Scientist: The target is the bacterial osmotically inducible protein OsmC: MYKVEVSHRKDLVFQAKAGGAQLLIDAKGSGFTPLDALLAGLGSCIGVYIRKYAAGAKLAVENFKLSVEAELSQEPPLRFRQINVYLDLGGAQLEERRLGPLLEFIKNCPVHNTLKGNPEVSIKVWNSPSHKHAKNL

The starting minibinder is: GPGETIEEQWERIFPNALITILRRHIDDVKDRKINGGMEDLDRDHVEVMIELARNIGPDDPELMALVTKLEALLQ

Modelled complex:
């Protein structure tokens, strides 16, 4: 079970906690916005898979960089309409035969799969002095 | 989940990615055997995926069964 707890702090600032780690999110752009956090999650998930590919293929792929760029939709509902990932392999020169397999493997990271699969999102609300009964929205 | 680190969870999900990938390749090769196109198969790509599966998930019985099945299809 993956769990992140998000607490409002002030204005549009939120603190996200997962285990012992914290992330400060500010919708006004001081640090990571909610949308930046989504893109960072995608980029880092792909990065983990690049490292696993390199280990599995016994290749030295280190110090690479990813740029994750996205365009918002022009029409409602507001959403990312396009996400582009640019991978700079950091000077690693992979054989041509390794590039296709690399791309196939990293496209199977859980964040990429989640975005492609359009998962169900359920919201439950506790709106009483007691938290005994959640309501679905 | 409980009693499992995030690193341990990642080690469990990497073989699942390869299971998904190898099933796709098995389906593709089977389709090519029925409908033609084996001569256009990128065998190097498939062989790299088999190599990854053996190195990443050698102890995953479902993944290794898929490796055996795909190898048999390729002869």
């Amino acid at each position: 079970m993956y769990k992140v707890e998000v607490s409002h702090r002030k204005d549009l600032v939120f603190q996200a906690k997962a285990g012992g780690a914290q992330l400060l999110i500010d919708a006004k752009g001081s640090g990571f916005t909610p949308l930046d956090a989504l893109l960072a999650g995608l980029g880092s998930c792909i990065g983990v898979y690049i490292r696993k590919y390199a280990a599995g293929a016994k290749l030295a792929v280190e110090n690479f960089k990813l740029s994750v760029e996205a365009e918002l939709s022009q029409e409602p509902p507001l959403r990312f309409r396009q996400i582009n990932v640019y991978l700079d392999l950091g000077g690693a020169q992979l054989e041509e035969r390794r590039l296709g397999p690399l791309l196939e493997f990293i496209k199977n990271c859980p964040v990429h799969n989640t975005l492609k699969g359009n998962p169900e999102v359920s919201i439950k609300v506790w709106n009483s002095p007691s938290h005994k009964h959640a309501k679905n929205l | 989940g409980p009693g499992e680190t995030i690193e341990e969870q990642w080690e469990r999900i990497f073989p699942n990615a390869l299971i998904t990938i190898l099933r796709r390749h098995i389906d593709d090769v089977k389709d090519r055997k029925i409908n033609g196109g084996m001569e256009d198969l990128d065998r190097d790509h498939v062989e790299v995926m088999i190599e990854l599966a053996r190195n990443i998930g050698p102890d995953d019985p479902e993944l290794m069964a898929l490796v055996t099945k795909l190898e048999a299809l390729l002869q």

All structures and changes in binding discussed here are predictions rather than measurements.

With that design as the template, what does F14H+E51D do?

Colleague: The calculation strongly disfavors it. Binder F14 rests against target V48, Y49 and K52. Histidine hydrogen-bonds to that tyrosine but loses the valine, while the shorter D51 loses the salt bridge to target R98. Either loss could matter.

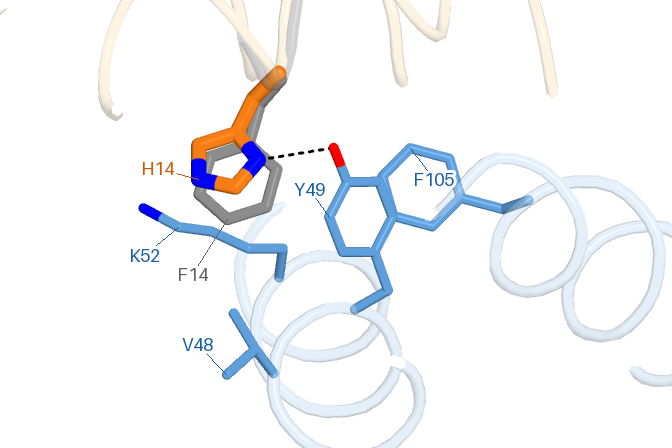
F14H beside target V48, Y49 and K52, with the old side chain gray, the new one orange and target residues blue. The close-ups each come from a single predicted structure, whose polar contacts are dashed; the text goes by what most predictions agree on, which may be fewer bonds.

Scientist: What about Q9Y+I21D+E51Y?

Colleague: It is heavily disfavored, and no reliable binding arrangement emerges. Binder I21 normally lies against target E104, F105 and N108, so aspartate may be unwelcome between an acid and an aromatic ring, though three replacements come together here.

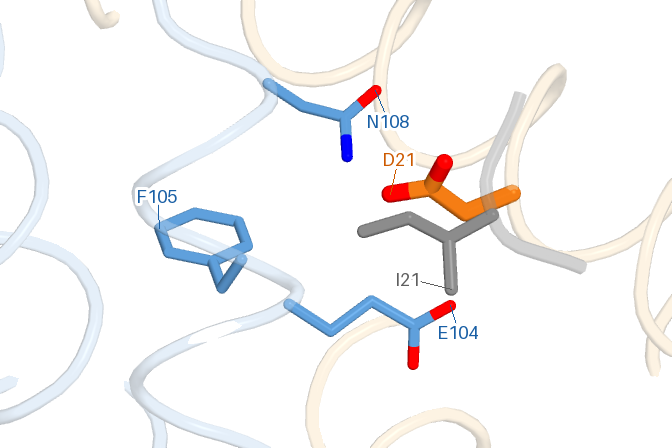
I21D, laid onto the template's pose, near target E104, F105 and N108.

Scientist: And Q9R+I56L?

Colleague: The calculation has no real preference, so the template stays. Binder R9 still touches target Y2, without glutamine's hydrogen bond. Binder L56, similar to isoleucine in size and hydrophobicity, keeps the contacts with target K52, G56 and F105.

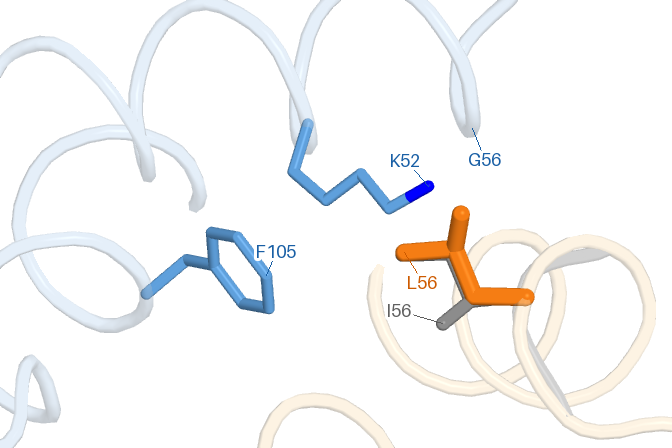
I56L with target K52, G56 and F105.

Scientist: How does I21H+V48W fare?

Colleague: It is strongly disfavored despite new contacts. Binder V48 touches only target P101, whereas tryptophan also reaches target A57 and R98 and hydrogen-bonds to Y53. Binder H21 hydrogen-bonds to target E104 but leaves F105 and N108, and binder H25 loses its own hydrogen bond. Binder W10 and I13 also lose contacts, suggesting that the first helix sits differently.

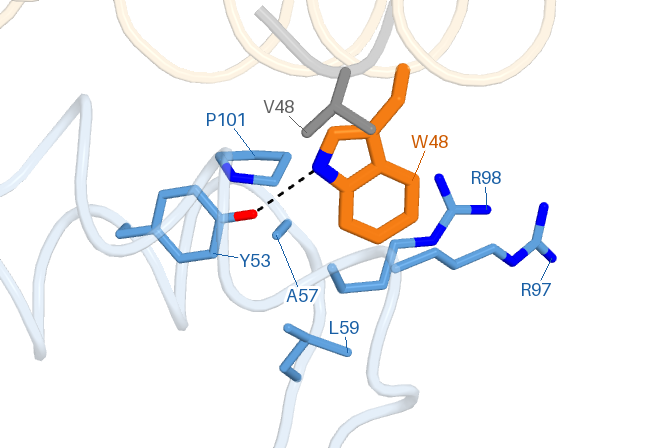
V48W among target Y53, A57, R98 and P101.

Scientist: What happens with H25A+H45K?

Colleague: The calculation disfavors it by a wide margin. Both binder histidines hydrogen-bond to target E104. Alanine makes no lasting contact, and lysine forms a salt bridge to that glutamate but loses target G100. One charge pair apparently cannot replace the two rings.

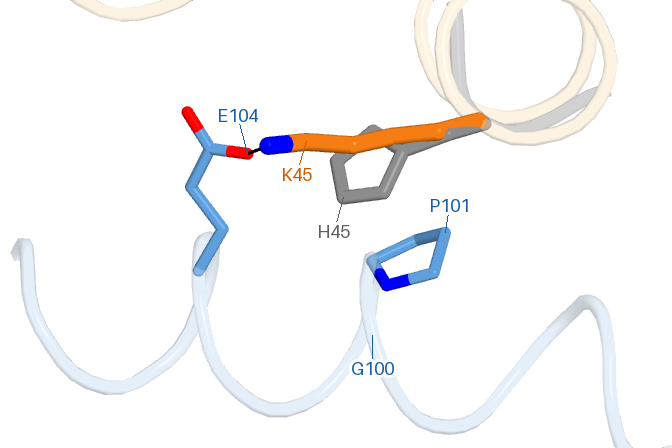
H45K near target G100, P101 and E104.

Scientist: What of Q9R+L52W+N55H?

Colleague: This variant is sharply disfavored. At binder position 52, tryptophan trades target A57 for F105. Binder H55 keeps the hydrogen bond to the backbone of target G56, but both it and binder I56 stop nestling against that glycine. Binder R9 again lacks its hydrogen bond. Glycine allows a close approach, which bulkier side chains may obstruct.

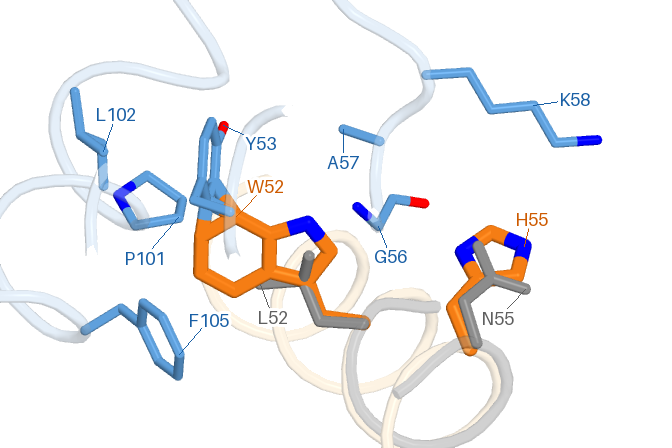
L52W and N55H by target Y53, G56, A57 and F105.

Scientist: How about E11D+H45D?

Colleague: It is strongly disfavored, with no dependable model of the complex. Binder E11 has no stable target contact in the template, but H45 hydrogen-bonds to target E104. Aspartate there would plausibly repel that glutamate.

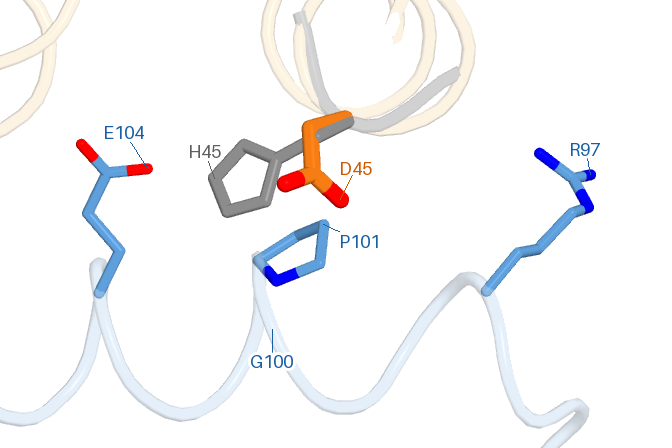
H45D with target G100, P101 and E104.

Scientist: What does N55H+I56E give?

Colleague: A variant the calculation heavily disfavors. Binder H55 loses the backbone hydrogen bond to target G56. Binder E56 gains a salt bridge to target K52 but gives up G56 and F105, suggesting that nonpolar contact matters more here than pairing charges.

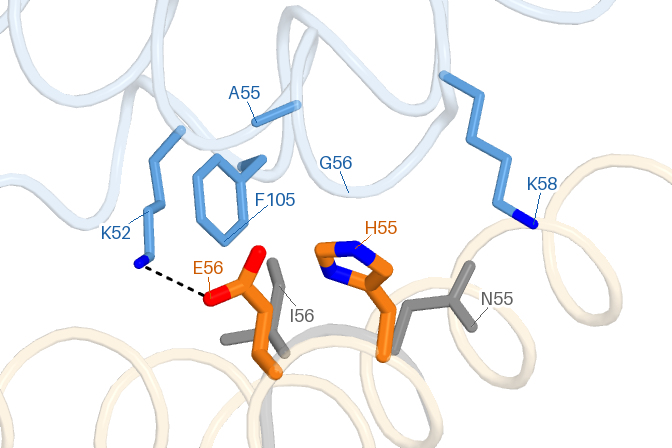
N55H and I56E near target K52, G56 and F105.

Scientist: And E11P+F14I?

Colleague: That pair is greatly disfavored. Binder I14 misses target V48, which phenylalanine reaches, and binder I56 loses target K52 and F105. Binder P11 makes no lasting contact, but proline lacks a backbone amide hydrogen and may distort the first helix.

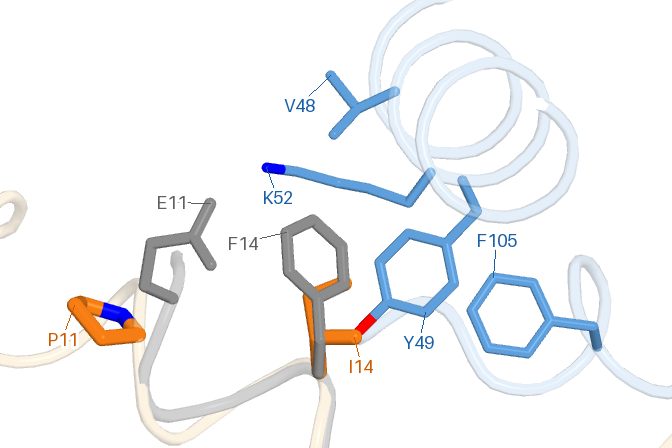
E11P and F14I with target V48, Y49 and K52.

Scientist: Where does L18F+I21L land?

Colleague: The calculation strongly disfavors it and cannot place the binder reliably. In the template, binder L18 and I21 both lean on target F105. The replacements remain hydrophobic, so shape may matter here, though there are no trustworthy new contacts to confirm it.

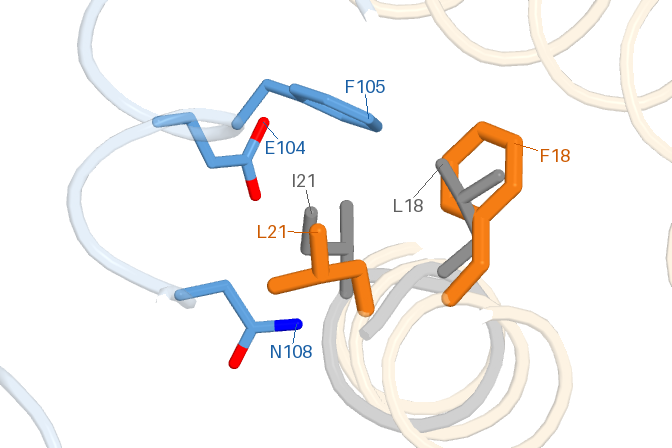
L18F and I21L beside target E104, F105 and N108.

Scientist: What about E11Y+F14Y+E51M?

Colleague: It is disfavored by a large margin, and its placement is uncertain. The added hydroxyl at binder position 14 may fit poorly near target V48 and Y49, and methionine cannot keep the salt bridge to target R98. The individual effects cannot be separated.

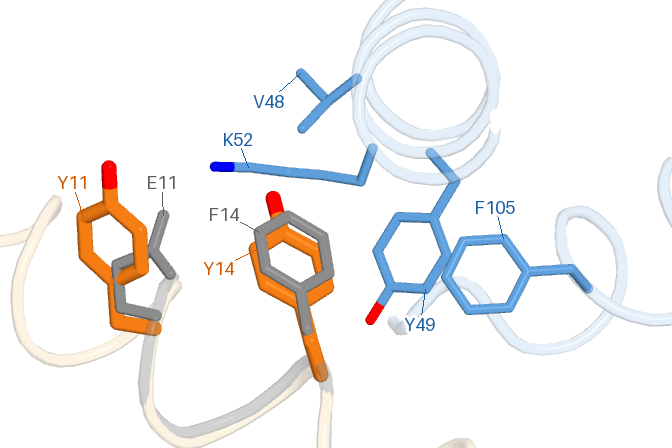
E11Y and F14Y near target V48, Y49 and K52.

Scientist: How does W10M+F14Q compare?

Colleague: It is disfavored, though less severely. Binder W10 covers target V48, Y49 and P110, whereas methionine only grazes target Y2 and K52. Binder Q14 retains just target K52. Removing both rings probably leaves this hydrophobic patch poorly covered.

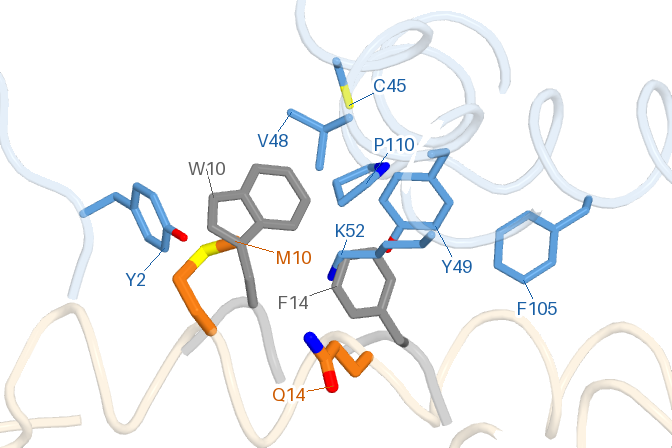
W10M and F14Q with target V48, Y49, K52 and P110.

Scientist: What comes of Q9Y+H45T+L52W?

Colleague: The calculation sharply disfavors it, offering no convincing complex. Binder T45 is probably too short to reach target E104 as histidine does, and W52 may crowd target G56, but both explanations are inferences from the template.

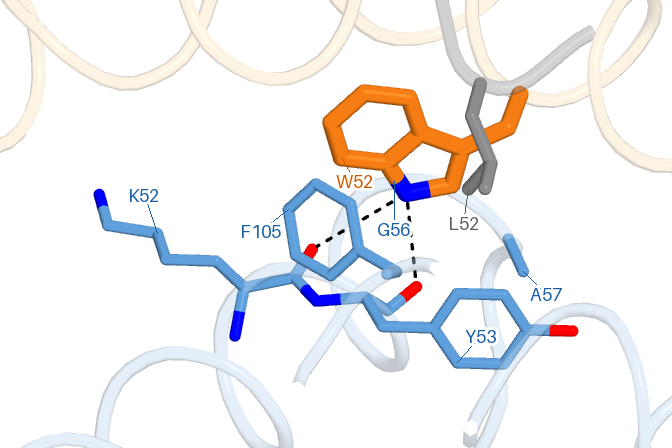
L52W beside target Y53, G56 and A57.

Scientist: And F14N+E51M?

Colleague: Strongly disfavored, with the binding geometry unresolved. Small, polar asparagine is unlikely to cover target V48 and Y49 as phenylalanine does, and the binder also loses the charge that pairs with target R98.

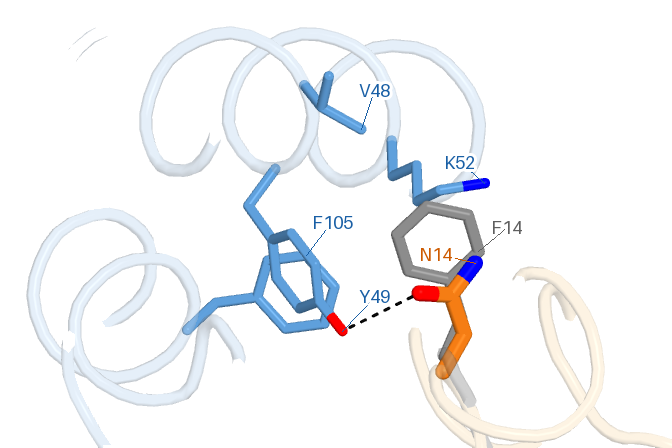
F14N near target V48, Y49 and K52.

Scientist: What does I13K+F14L do?

Colleague: The calculation disfavors it. Binder I13 rests on target P110, which lysine merely brushes. Binder L14 keeps target Y49 and K52 but loses V48. Although binder W10 gains target C45, leucine seems an incomplete substitute for the ring.

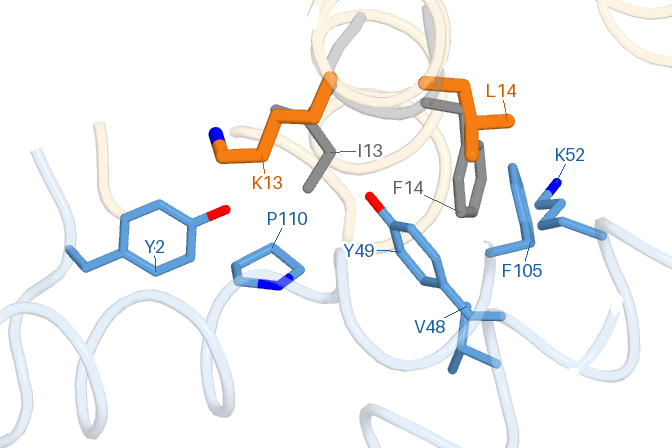
I13K and F14L with target V48, Y49, K52 and P110.

Scientist: How about R24K+V48I?

Colleague: It is favored by the calculation and becomes the template. Binder K24 preserves the salt bridge to target E104. Binder I48, one carbon larger than valine, keeps target P101 and adds R97 and R98, while binder D44 gains a salt bridge to target R97. The modest enlargement may fill space without the rearrangement seen in the W48 variant, though neither replacement is tested alone.

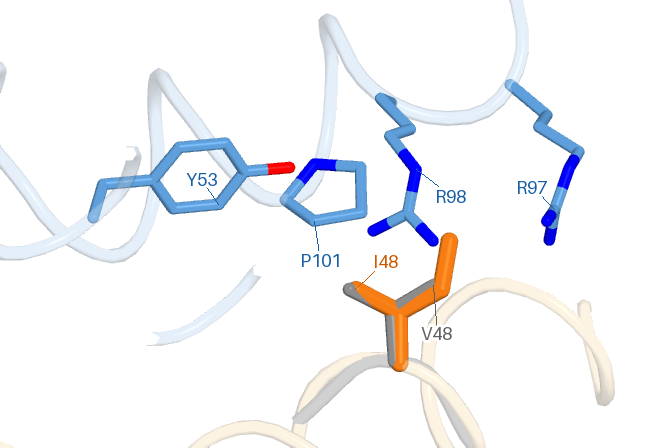
V48I among target R97, R98 and P101.

Scientist: On that template, what does Q9E+I13N+N16L do?

Colleague: The calculation favors it, so all three replacements are carried forward. Binder E9 touches target Y2 without the former hydrogen bond, and binder I6 regains contact with that tyrosine. Binder N13 leaves target P110 and only skims Y49, while position 16 makes no lasting contact before or after. These contacts do not readily explain the gain.

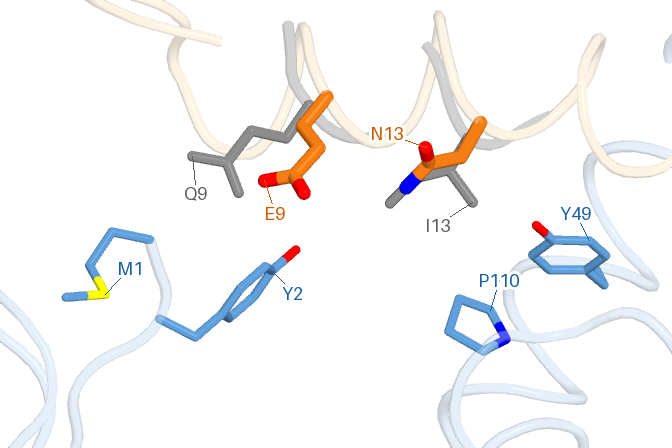
Q9E and I13N near target Y2, Y49 and P110.

Scientist: And I34E+D40N+M49F?

Colleague: It is neither favored nor disfavored, and the template is kept. Binder F49 adds target F105 to methionine's contacts with P101 and E104, but binder I56 loses that same phenylalanine and I6 loses target Y2, so the changes may cancel. Binder positions 34 and 40 have no stable target contact either way.

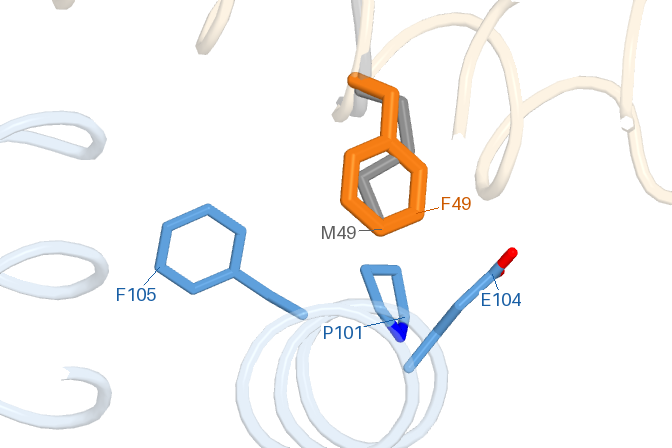
M49F beside target P101, E104 and F105.

Scientist: Which design comes out best overall?

Colleague: The one carrying Q9E+I13N+N16L+R24K+V48I, which has a confidently modelled interface and is predicted to bind better than the start: GPGETIEEEWERNFPLALITILRKHIDDVKDRKINGGMEDLDRDHVEIMIELARNIGPDDPELMALVTKLEALLQ

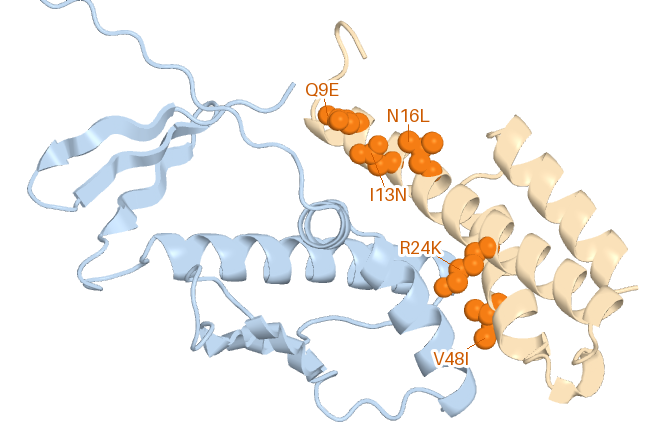
The whole final complex, with the target pale blue, the binder pale orange and side chains that differ from the start as orange spheres.

Scientist: So what does this target want from a binder?

Colleague: The predictions favor closely fitted hydrophobic side chains supported by a few polar contacts. On the binder's first helix, aromatic W10 and F14 together cover target C45, V48, Y49, K52 and P110, while aliphatic L18 and I21 meet target F105. Binder H25 and H45 hydrogen-bond to target E104, one from each helix, and in the final model binder E11 pairs with target K52.

On the second helix, medium-sized side chains are preferred: binder I48 against target R97, R98 and P101, and binder L52, N55 and I56 around target G56. Leucine at binder position 56 and phenylalanine at 49 appear tolerated, and the hydrogen bond from position 9 seems dispensable.

The predictions argue against replacing binder F14 or the two histidines, putting acids at binder positions 21, 45 or 56, placing tryptophan at 48 or 52, or introducing proline into the first helix. Because every variant combines replacements, each of these preferences remains an inference.